Client: An exposed valine on the target, a STAS domain-containing protein, is ringed by side chains from a nanobody binder.

The target sequence: MTDIHGAAGPARLSIGQSTVDGVRVVTLRGEIDHSIRDRFHQALIPPCDAMSPRTVADLSGVTFMDSSGINVLIAAQQAAEKADGWLRLAGPQATVLRVMRLVGIDVLIPCYPTLRHALAN

The starting binder: EVQLLESGGGEVQPGGSLRLSCAASGFTDDIILSSWYRQAPGKQREWVSTISSRGRTRYAESVKGRFTISRDNAKNTLYLQMSSLRAEDTAVYYCAKKVFDPKSGDFLGDFPDYWGQGTLVTVKP

Predicted complex (target, then binder):
């Protein structure tokens, strides 16, 4: 159980991890804002000794994301690239997808409509 | 100092082709989105295409299948290959870049951080 609901706000973020065929799947549920930025960052950044980390952030349960969340995604992409790995995004809901498209995150980081699509590529 | 310099604009007949270039200098290895925008006389500036540092692209519907954005990292140059040009493509075309600043962690904003001076493309009626 990796639920790290803090003392902040009524909206909580749940973070789960699993592995599917060598891909680390980080499953996120709830709202992503400044109050949970560090927990979100820690979950997405690959381990320092990982070789070619492969990560999918499953955003299908995320109902809100602000600039703090966007910046974490960018930092995680950069860390994965530095380690010769990758980061992919899966299943953003319409409201989150709209923000991502506005700022160009879907061009910067591969984004797929479902977890299944993100894993198949 | 950051500089973006467009070139390659000119006059062309309908159905013709042009290749625009944008030479960039003063940028680091930061995360960068590179884009083309255009502004026709009397209209607002509109987005045309974007390419990421890893080569992923997106295009405005009005130019899909006719325009191709690309980049040459060795020359630090952004390109827009335009074909099947139409009168409505007449505009000043701008190179633009949006940069993630690792110190501030700020990538948000509706518009690119840096702009070139623009190059005029005229498609004769």
């Amino acid at each position: 159980m990796t639920d790290i609901h803090g003392a902040a706000g009524p909206a909580r973020l749940s973070i789960g991890q699993s592995t599917v065929d060598g891909v680390r799947v980080v499953t996120l549920r709830g709202e992503i804002d400044h109050s949970i930025r560090d927990r979100f960052h820690q979950a997405l950044i690959p381990p320092c000794d990982a070789m070619s980390p492969r990560t999918v952030a499953d955003l299908s349960g995320v109902t809100f994301m602000d600039s703090s969340g966007i910046n974490v995604l960018i930092a995680a992409q950069q860390a994965a690239e530095k380690a010769d790995g990758w980061l992919r995004l899966a299943g953003p809901q319409a409201t989150v997808l709209r923000v991502m498209r506005l700022v160009g995150i879907d061009v910067l980081i591969p984004c797929y409509p479902t977890l299944r699509h993100a894993l198949a590529n | 100092e950051v500089q973006l310099l467009e070139s390659g604009g000119g006059e062309v007949q309908p159905g013709g082709s042009l290749r625009l270039s944008c030479a960039a200098s003063g940028f680091t290895d930061d995360i960068i989105l590179s884009s083309w925008y255009r502004q026709a006389p009397g209209k607002q500036r509109e987005w045309v295409s974007t390419i990421s540092s890893r080569g992923r692209t997106r295009y405005a519907e009005s130019v899909k299948g006719r325009f191709t954005i690309s980049r040459d990292n060795a020359k630090n140059t952004l390109y827009l290959q335009m074909s099947s040009l139409r009168a409505e493509d007449t505009a000043v075309y701008y190179c633009a870049k949006k940069v993630f600043d690792p110190k501030s962690g700020d990538f948000l904003g509706d518009f690119p951080d840096y702009w070139g001076q623009g190059t005029l493309v005229t498609v004769k009626p």

How do they meet?

Consultant: Every structure here is computed, and every binding outcome is inferred from those structures, not measured. Numbering runs sequentially along each chain, without an antibody scheme.

That valine is target V107, surrounded by binder L33 from CDR1 and T50, S52, R56 and R58 from CDR2. Binder R54 and R58 form salt bridges with target E81 and D106, respectively. CDR3 lies across target I74 and its neighbours.

Client: The first step changes binder S to M at position 52 and R to Y at 56. Is binding lost?

Consultant: Yes, predicted binding declines sharply. Both original CDR2 residues touch target V107, and R56 hydrogen-bonds to the backbone of target D106 and V107. The variant has no reliable pose. Methionine may crowd the valine, or tyrosine may fail to replace arginine's bonds. The start remains the working design.

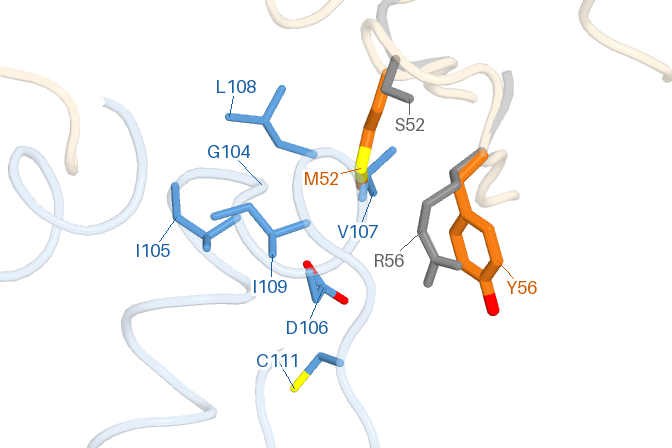
S to M at 52 and R to Y at 56, overlaid on the earlier pose near target D106 and V107, with old side chains gray, new ones orange and target residues blue. Throughout, dashed lines are the polar contacts of just the one model drawn; the text goes by what most predictions agree on, which may be fewer bonds.

Client: Do F to Y at position 107 and G to Y at 109 leave binding intact?

Consultant: Yes, and predicted binding improves greatly, so both edits enter the working design. In CDR3, F107 lies against target I74 and I105. Its replacement keeps I74 and adds target N71, hydrogen-bonding to it through its own backbone. Binder G109 grazes target V103, while Y109 has no stable contact. Replacing a flexible glycine may steady the loop, but neither edit can be credited alone.

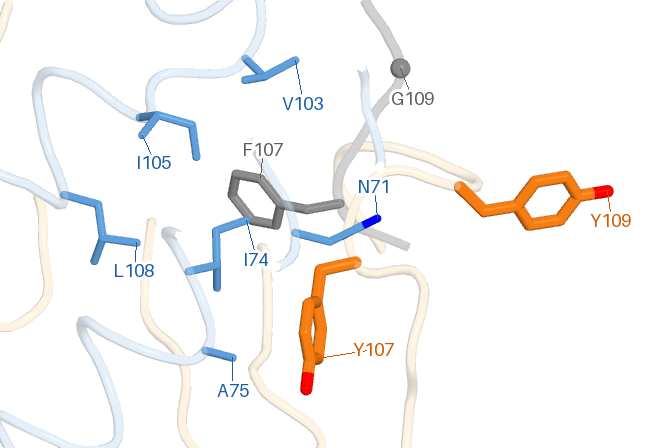
F to Y at 107 and G to Y at 109, with target N71, I74 and V103.

Client: What happens with R to A at position 56 and F to Y at 111?

Consultant: Predicted binding gets much weaker, and neither is kept. Alanine touches target V107 but gives up arginine's hydrogen bond to that backbone and its contact with target P110. In CDR3, Y111 loses the phenylalanine's contact with target V103, perhaps because a hydroxyl suits that nonpolar spot poorly. Binder L33 and T50 also slip off target V107, although S52 gains a bond to its backbone.

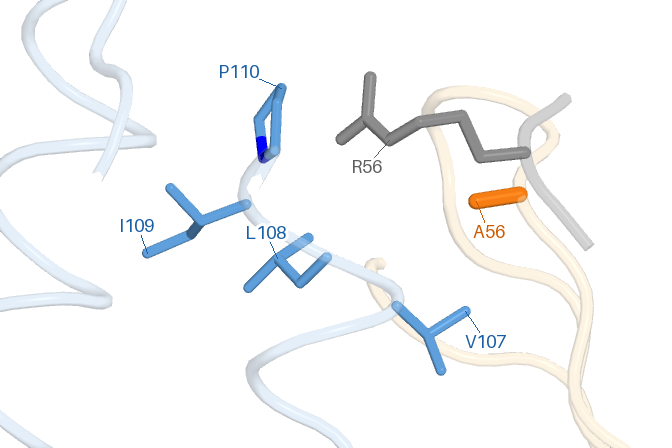
R to A at 56, beside target V107 and P110.

Client: How should T to I at position 50 and S to W at 52 compare with the working design?

Consultant: Binding is likely much impaired, so both are dropped. The two small originals sit against target V107, and the variant finds no dependable pose. There is probably too little room, especially for a tryptophan.

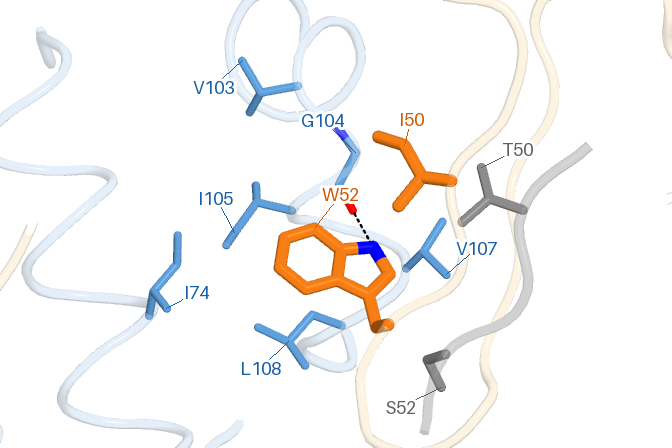
T to I at 50 and S to W at 52, near target V107 and L108.

Client: Is binding lost with D to G at position 30, D to V at 101 and P to L at 112?

Consultant: No, predicted binding improves, and all three are carried forward. Position 30 is in CDR1 and the others in CDR3. None holds a target contact before or after, so direct contacts don't explain the gain. Removing two negative charges and a proline may let the loops settle differently.

The pose does shift. Binder I31 gains target Q78 and L108, and binder K98 reaches target V103, while binder I32 leaves target L108 and binder F100 leaves Q78. Binder Y107 trades its bond to target N71 for bonds to R37 and D38, and binder Y109 now meets N71.

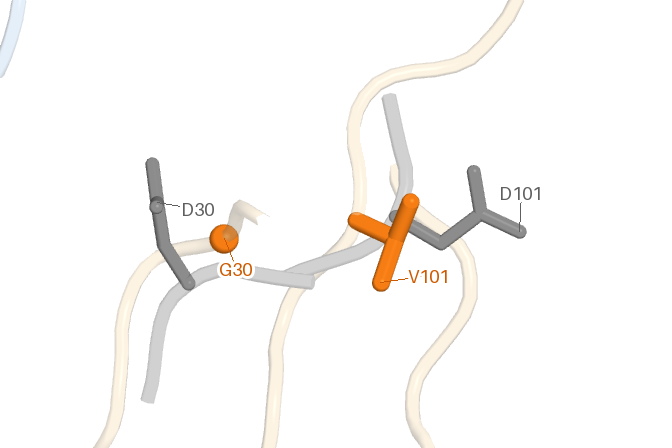
D to G at 30 and D to V at 101, with the old binder overlaid on the new pose and no target residue near enough to draw.

Client: Do L to N at position 108 and Y to F at 109 leave binding intact?

Consultant: Yes, it is essentially untouched in the prediction, and the working design stays. Binder L108 rests on target R37 and N71, whereas asparagine only brushes N71, and binder Y107 loses its bond to R37. Binder F109 keeps tyrosine's backbone bond to target N71 and its packing on I74 and A75, and adds Q78. That suggests the ring matters more than the hydroxyl here.

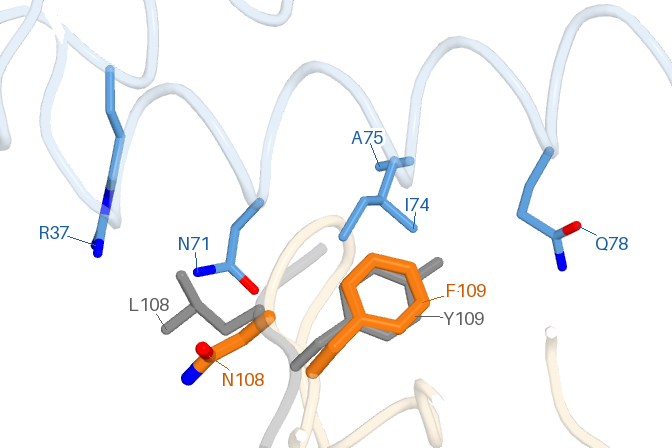
L to N at 108 and Y to F at 109, with target R37, N71, I74 and Q78.

Client: What happens if we go with L to G at position 33 and S to T at 52?

Consultant: Modelled binding weakens greatly, so neither stays. Binder L33 covers target G104, V107 and L108, and S52 adjoins the same valine. No trustworthy pose emerges. Glycine presumably strips away that hydrophobic cover, and threonine's extra methyl may add crowding.

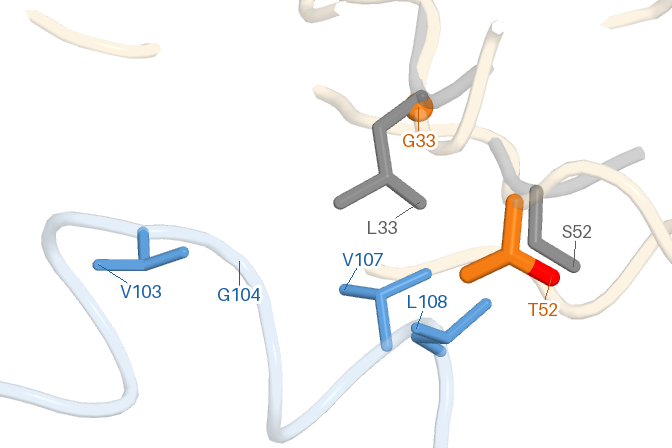
L to G at 33 and S to T at 52, overlaid on the earlier pose near target G104, V107 and L108.

Client: What is expected from S to Y at position 52, R to E at 56 and F to L at 100?

Consultant: Binding is likely far poorer, and the edits are discarded. The originals touch target V107, the D106 and V107 backbone, and I74 and V103, respectively. With no credible new pose, I can only suggest causes: tyrosine is bulky, glutamate cannot donate hydrogen bonds to backbone carbonyls and may repel D106, and leucine offers less surface than a ring.

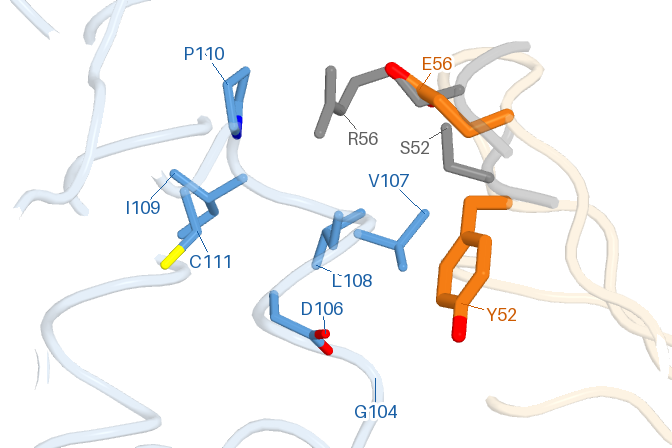
S to Y at 52 and R to E at 56, near target D106, V107 and P110.

Client: Is binding lost with R to I at position 56 and K to Y at 98?

Consultant: Yes, computed binding falls steeply, and the working design stands. The variant cannot be placed with confidence. Isoleucine cannot make arginine's side-chain bonds to the target backbone, and a rigid tyrosine may fit poorly where lysine's flexible chain lies on target V103.

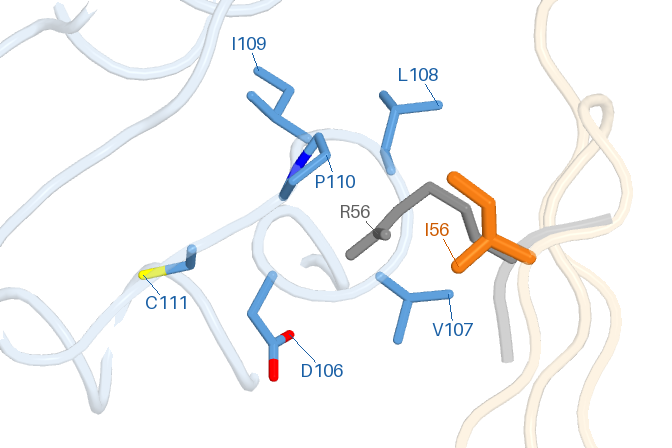
R to I at 56, beside target D106, V107 and P110.

Client: Do S to L at position 52, T to F at 57 and Y to L at 107 leave binding intact?

Consultant: No, they are predicted to impair it severely and are not kept. Binder residue 52 moves from target V107 to L108, while 57 still only skims V107. Binder L107 keeps target H41 but loses R37 and D38, having no hydroxyl to offer them. Binder I31 and L33 leave target L108, and binder R54 loses its salt bridge, suggesting a wider disturbance.

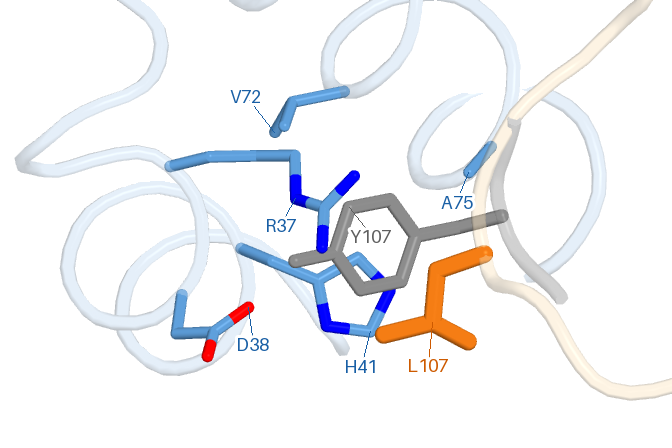
Y to L at 107, with target R37, D38 and H41.

Client: What happens with K to R at position 98 and L to M at 108?

Consultant: Predicted binding is roughly unchanged, so neither is adopted. Arginine replaces lysine's packing on target V103 with hydrogen bonds to the backbone of L102 and V103. Methionine sits more loosely than leucine on target R37 and N71. Binder Y107 loses its R37 bond, and F111 leaves target I70 and N71. Gains and losses may cancel.

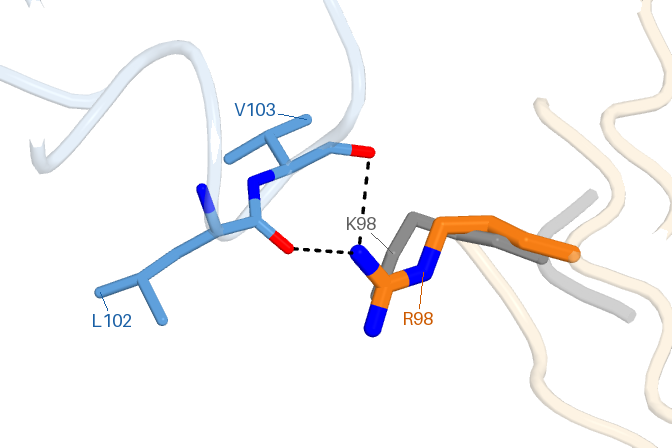
K to R at 98, beside target L102 and V103.

Client: How should Y to F at position 107 and Y to L at 109 compare with the working design?

Consultant: Binding is likely much weaker, so both tyrosines stay. Binder F107 touches target R37, H41, V72 and A75, but the hydrogen bonds to R37 and D38 disappear. Binder L109 keeps the backbone bond to target N71 and contact with I74, yet loses A75. Wider packing at 107 apparently cannot repay the combined losses.

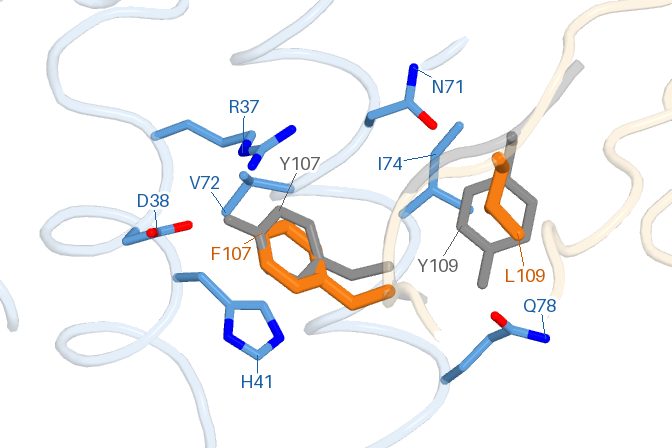
Y to F at 107 and Y to L at 109, with target R37, D38, N71 and I74.

Client: Is binding lost with D to S at position 29 and S to D at 53?

Consultant: No, it is predicted to be preserved, and the working design is unchanged. These CDR1 and CDR2 positions make no lasting target contact in either form, which probably explains why moving a negative charge between them matters little.

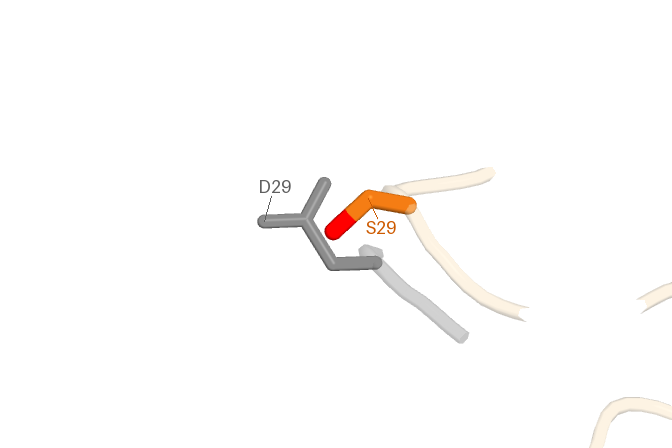
D to S at 29, with no target residue close enough to show.

Client: Do T to L at position 50, F to S at 100 and Y to P at 107 leave binding intact?

Consultant: No, expected binding suffers badly, and all are dropped. The originals meet target V107, the I74 and V103 patch, and the R37 region, respectively. No convincing pose remains. Plausibly leucine crowds the valine, serine removes hydrophobic packing, and proline sacrifices hydrogen bonds while constraining the loop.

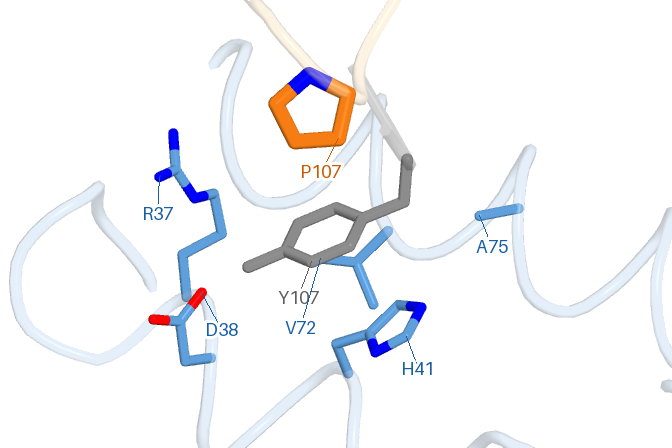
Y to P at 107, overlaid on the earlier pose near target R37, D38 and H41.

Client: What happens with I to Y at position 51, S to A at 52 and R to H at 54?

Consultant: Predicted binding gets far weaker, so none is kept. Binder residue 51 loses its faint touch on target V107, while A52 still packs there. Histidine touches and hydrogen-bonds to target E81 but, being mostly neutral, gives up the salt bridge. Binder L33 also leaves V107, and Y107 loses its bond to target R37. The lost charge may matter, though this step doesn't isolate it.

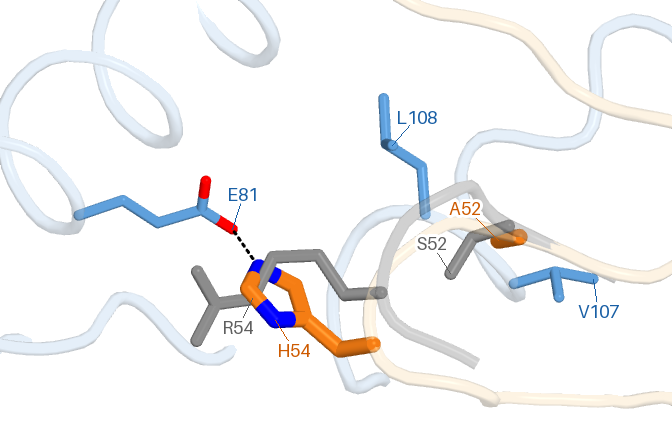
S to A at 52 and R to H at 54, with target E81, V107 and L108.

Client: What is the expected outcome of Y to L at position 109 and F to I at 111?

Consultant: Binding is likely impaired, and the working design holds. Leucine again keeps target N71 and I74 but loses A75. Binder F111 spans target I70, N71, I74 and V103, whereas isoleucine scarcely reaches V103. Smaller aliphatic chains seem to cover this surface less well than rings.

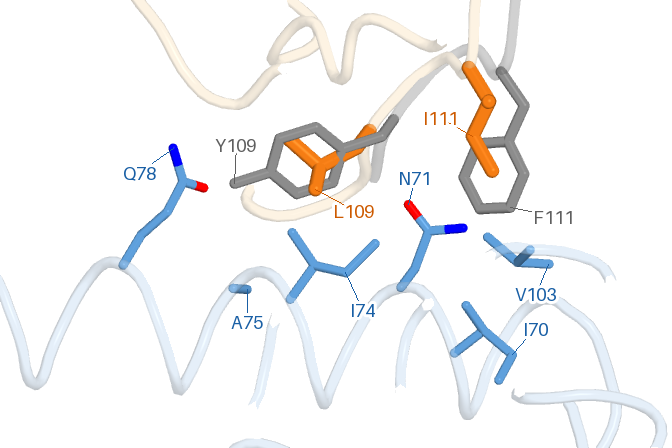
Y to L at 109 and F to I at 111, with target I70, I74, A75 and V103.

Client: Is binding lost with S to D at position 53, K to R at 103 and L to G at 108?

Consultant: No, modelled binding holds about level, and the edits aren't adopted. Binder residue 53 still has no steady contact, and R103 newly brushes target N71. Glycine gives up most of leucine's contact with target R37 and N71, and binder F111 leaves N71. The leucine side chain thus appears dispensable.

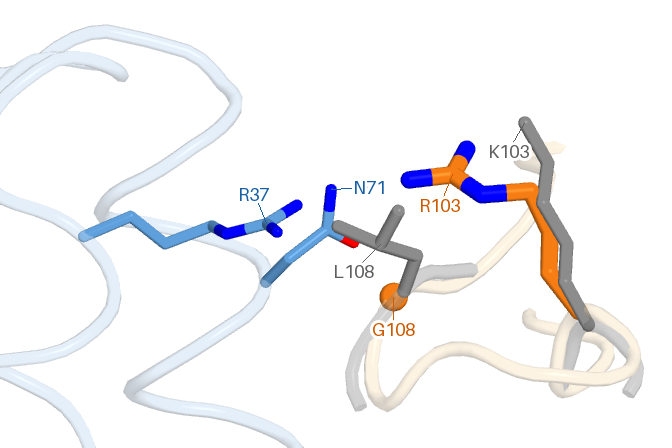
K to R at 103 and L to G at 108, near target R37 and N71.

Client: Do Y to F at position 107 and L to G at 108 leave binding intact?

Consultant: No, they impair predicted binding and are not kept. Phenylalanine retains only target H41, losing the bonds to R37 and D38, and glycine no longer holds R37 or N71. Since that glycine is tolerated in the previous step, the missing hydroxyl is the likelier cause.

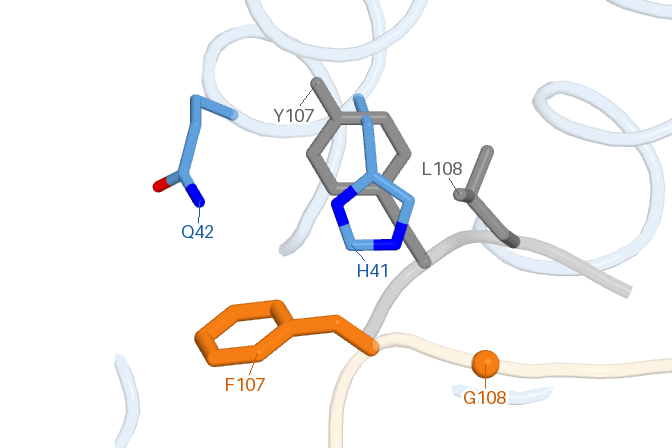
Y to F at 107 and L to G at 108, with the old binder overlaid on the new pose near target H41 and Q42.

Client: Which design comes out best overall?

Consultant: The one carrying D to G at 30, D to V at 101, F to Y at 107, G to Y at 109 and P to L at 112. Its predicted binding is far better than the start's, and its interface is modelled with confidence.

Its sequence: EVQLLESGGGEVQPGGSLRLSCAASGFTDGIILSSWYRQAPGKQREWVSTISSRGRTRYAESVKGRFTISRDNAKNTLYLQMSSLRAEDTAVYYCAKKVFVPKSGDYLYDFLDYWGQGTLVTVKP

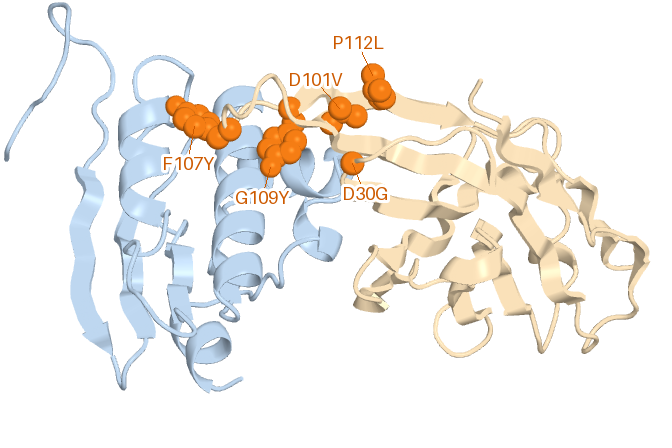
The whole final complex, with the target pale blue, the binder pale orange and side chains that differ from the start as orange spheres.

Client: So what does this target want from a binder?

Consultant: The edits come in groups, so individual roles are inferred. Around target V107, the predictions favor hydrophobic binder I31 and L33 beside small T50 and S52. They favor binder R56 for bonding to the target backbone, with R54 and R58 pairing with target E81 and D106.

In CDR3, they favor aromatic rings at 100, 109 and 111 over the surface around target I74, and tyrosine at 107 to hydrogen-bond with target R37 and D38. Binder positions 29, 53, 103 and 108 look tolerant of the substitutions tried.

The predictions argue against adding bulk at binder 50 or 52, stripping L33, replacing R54 or R56, shrinking the CDR3 rings, or removing the hydroxyl of Y107.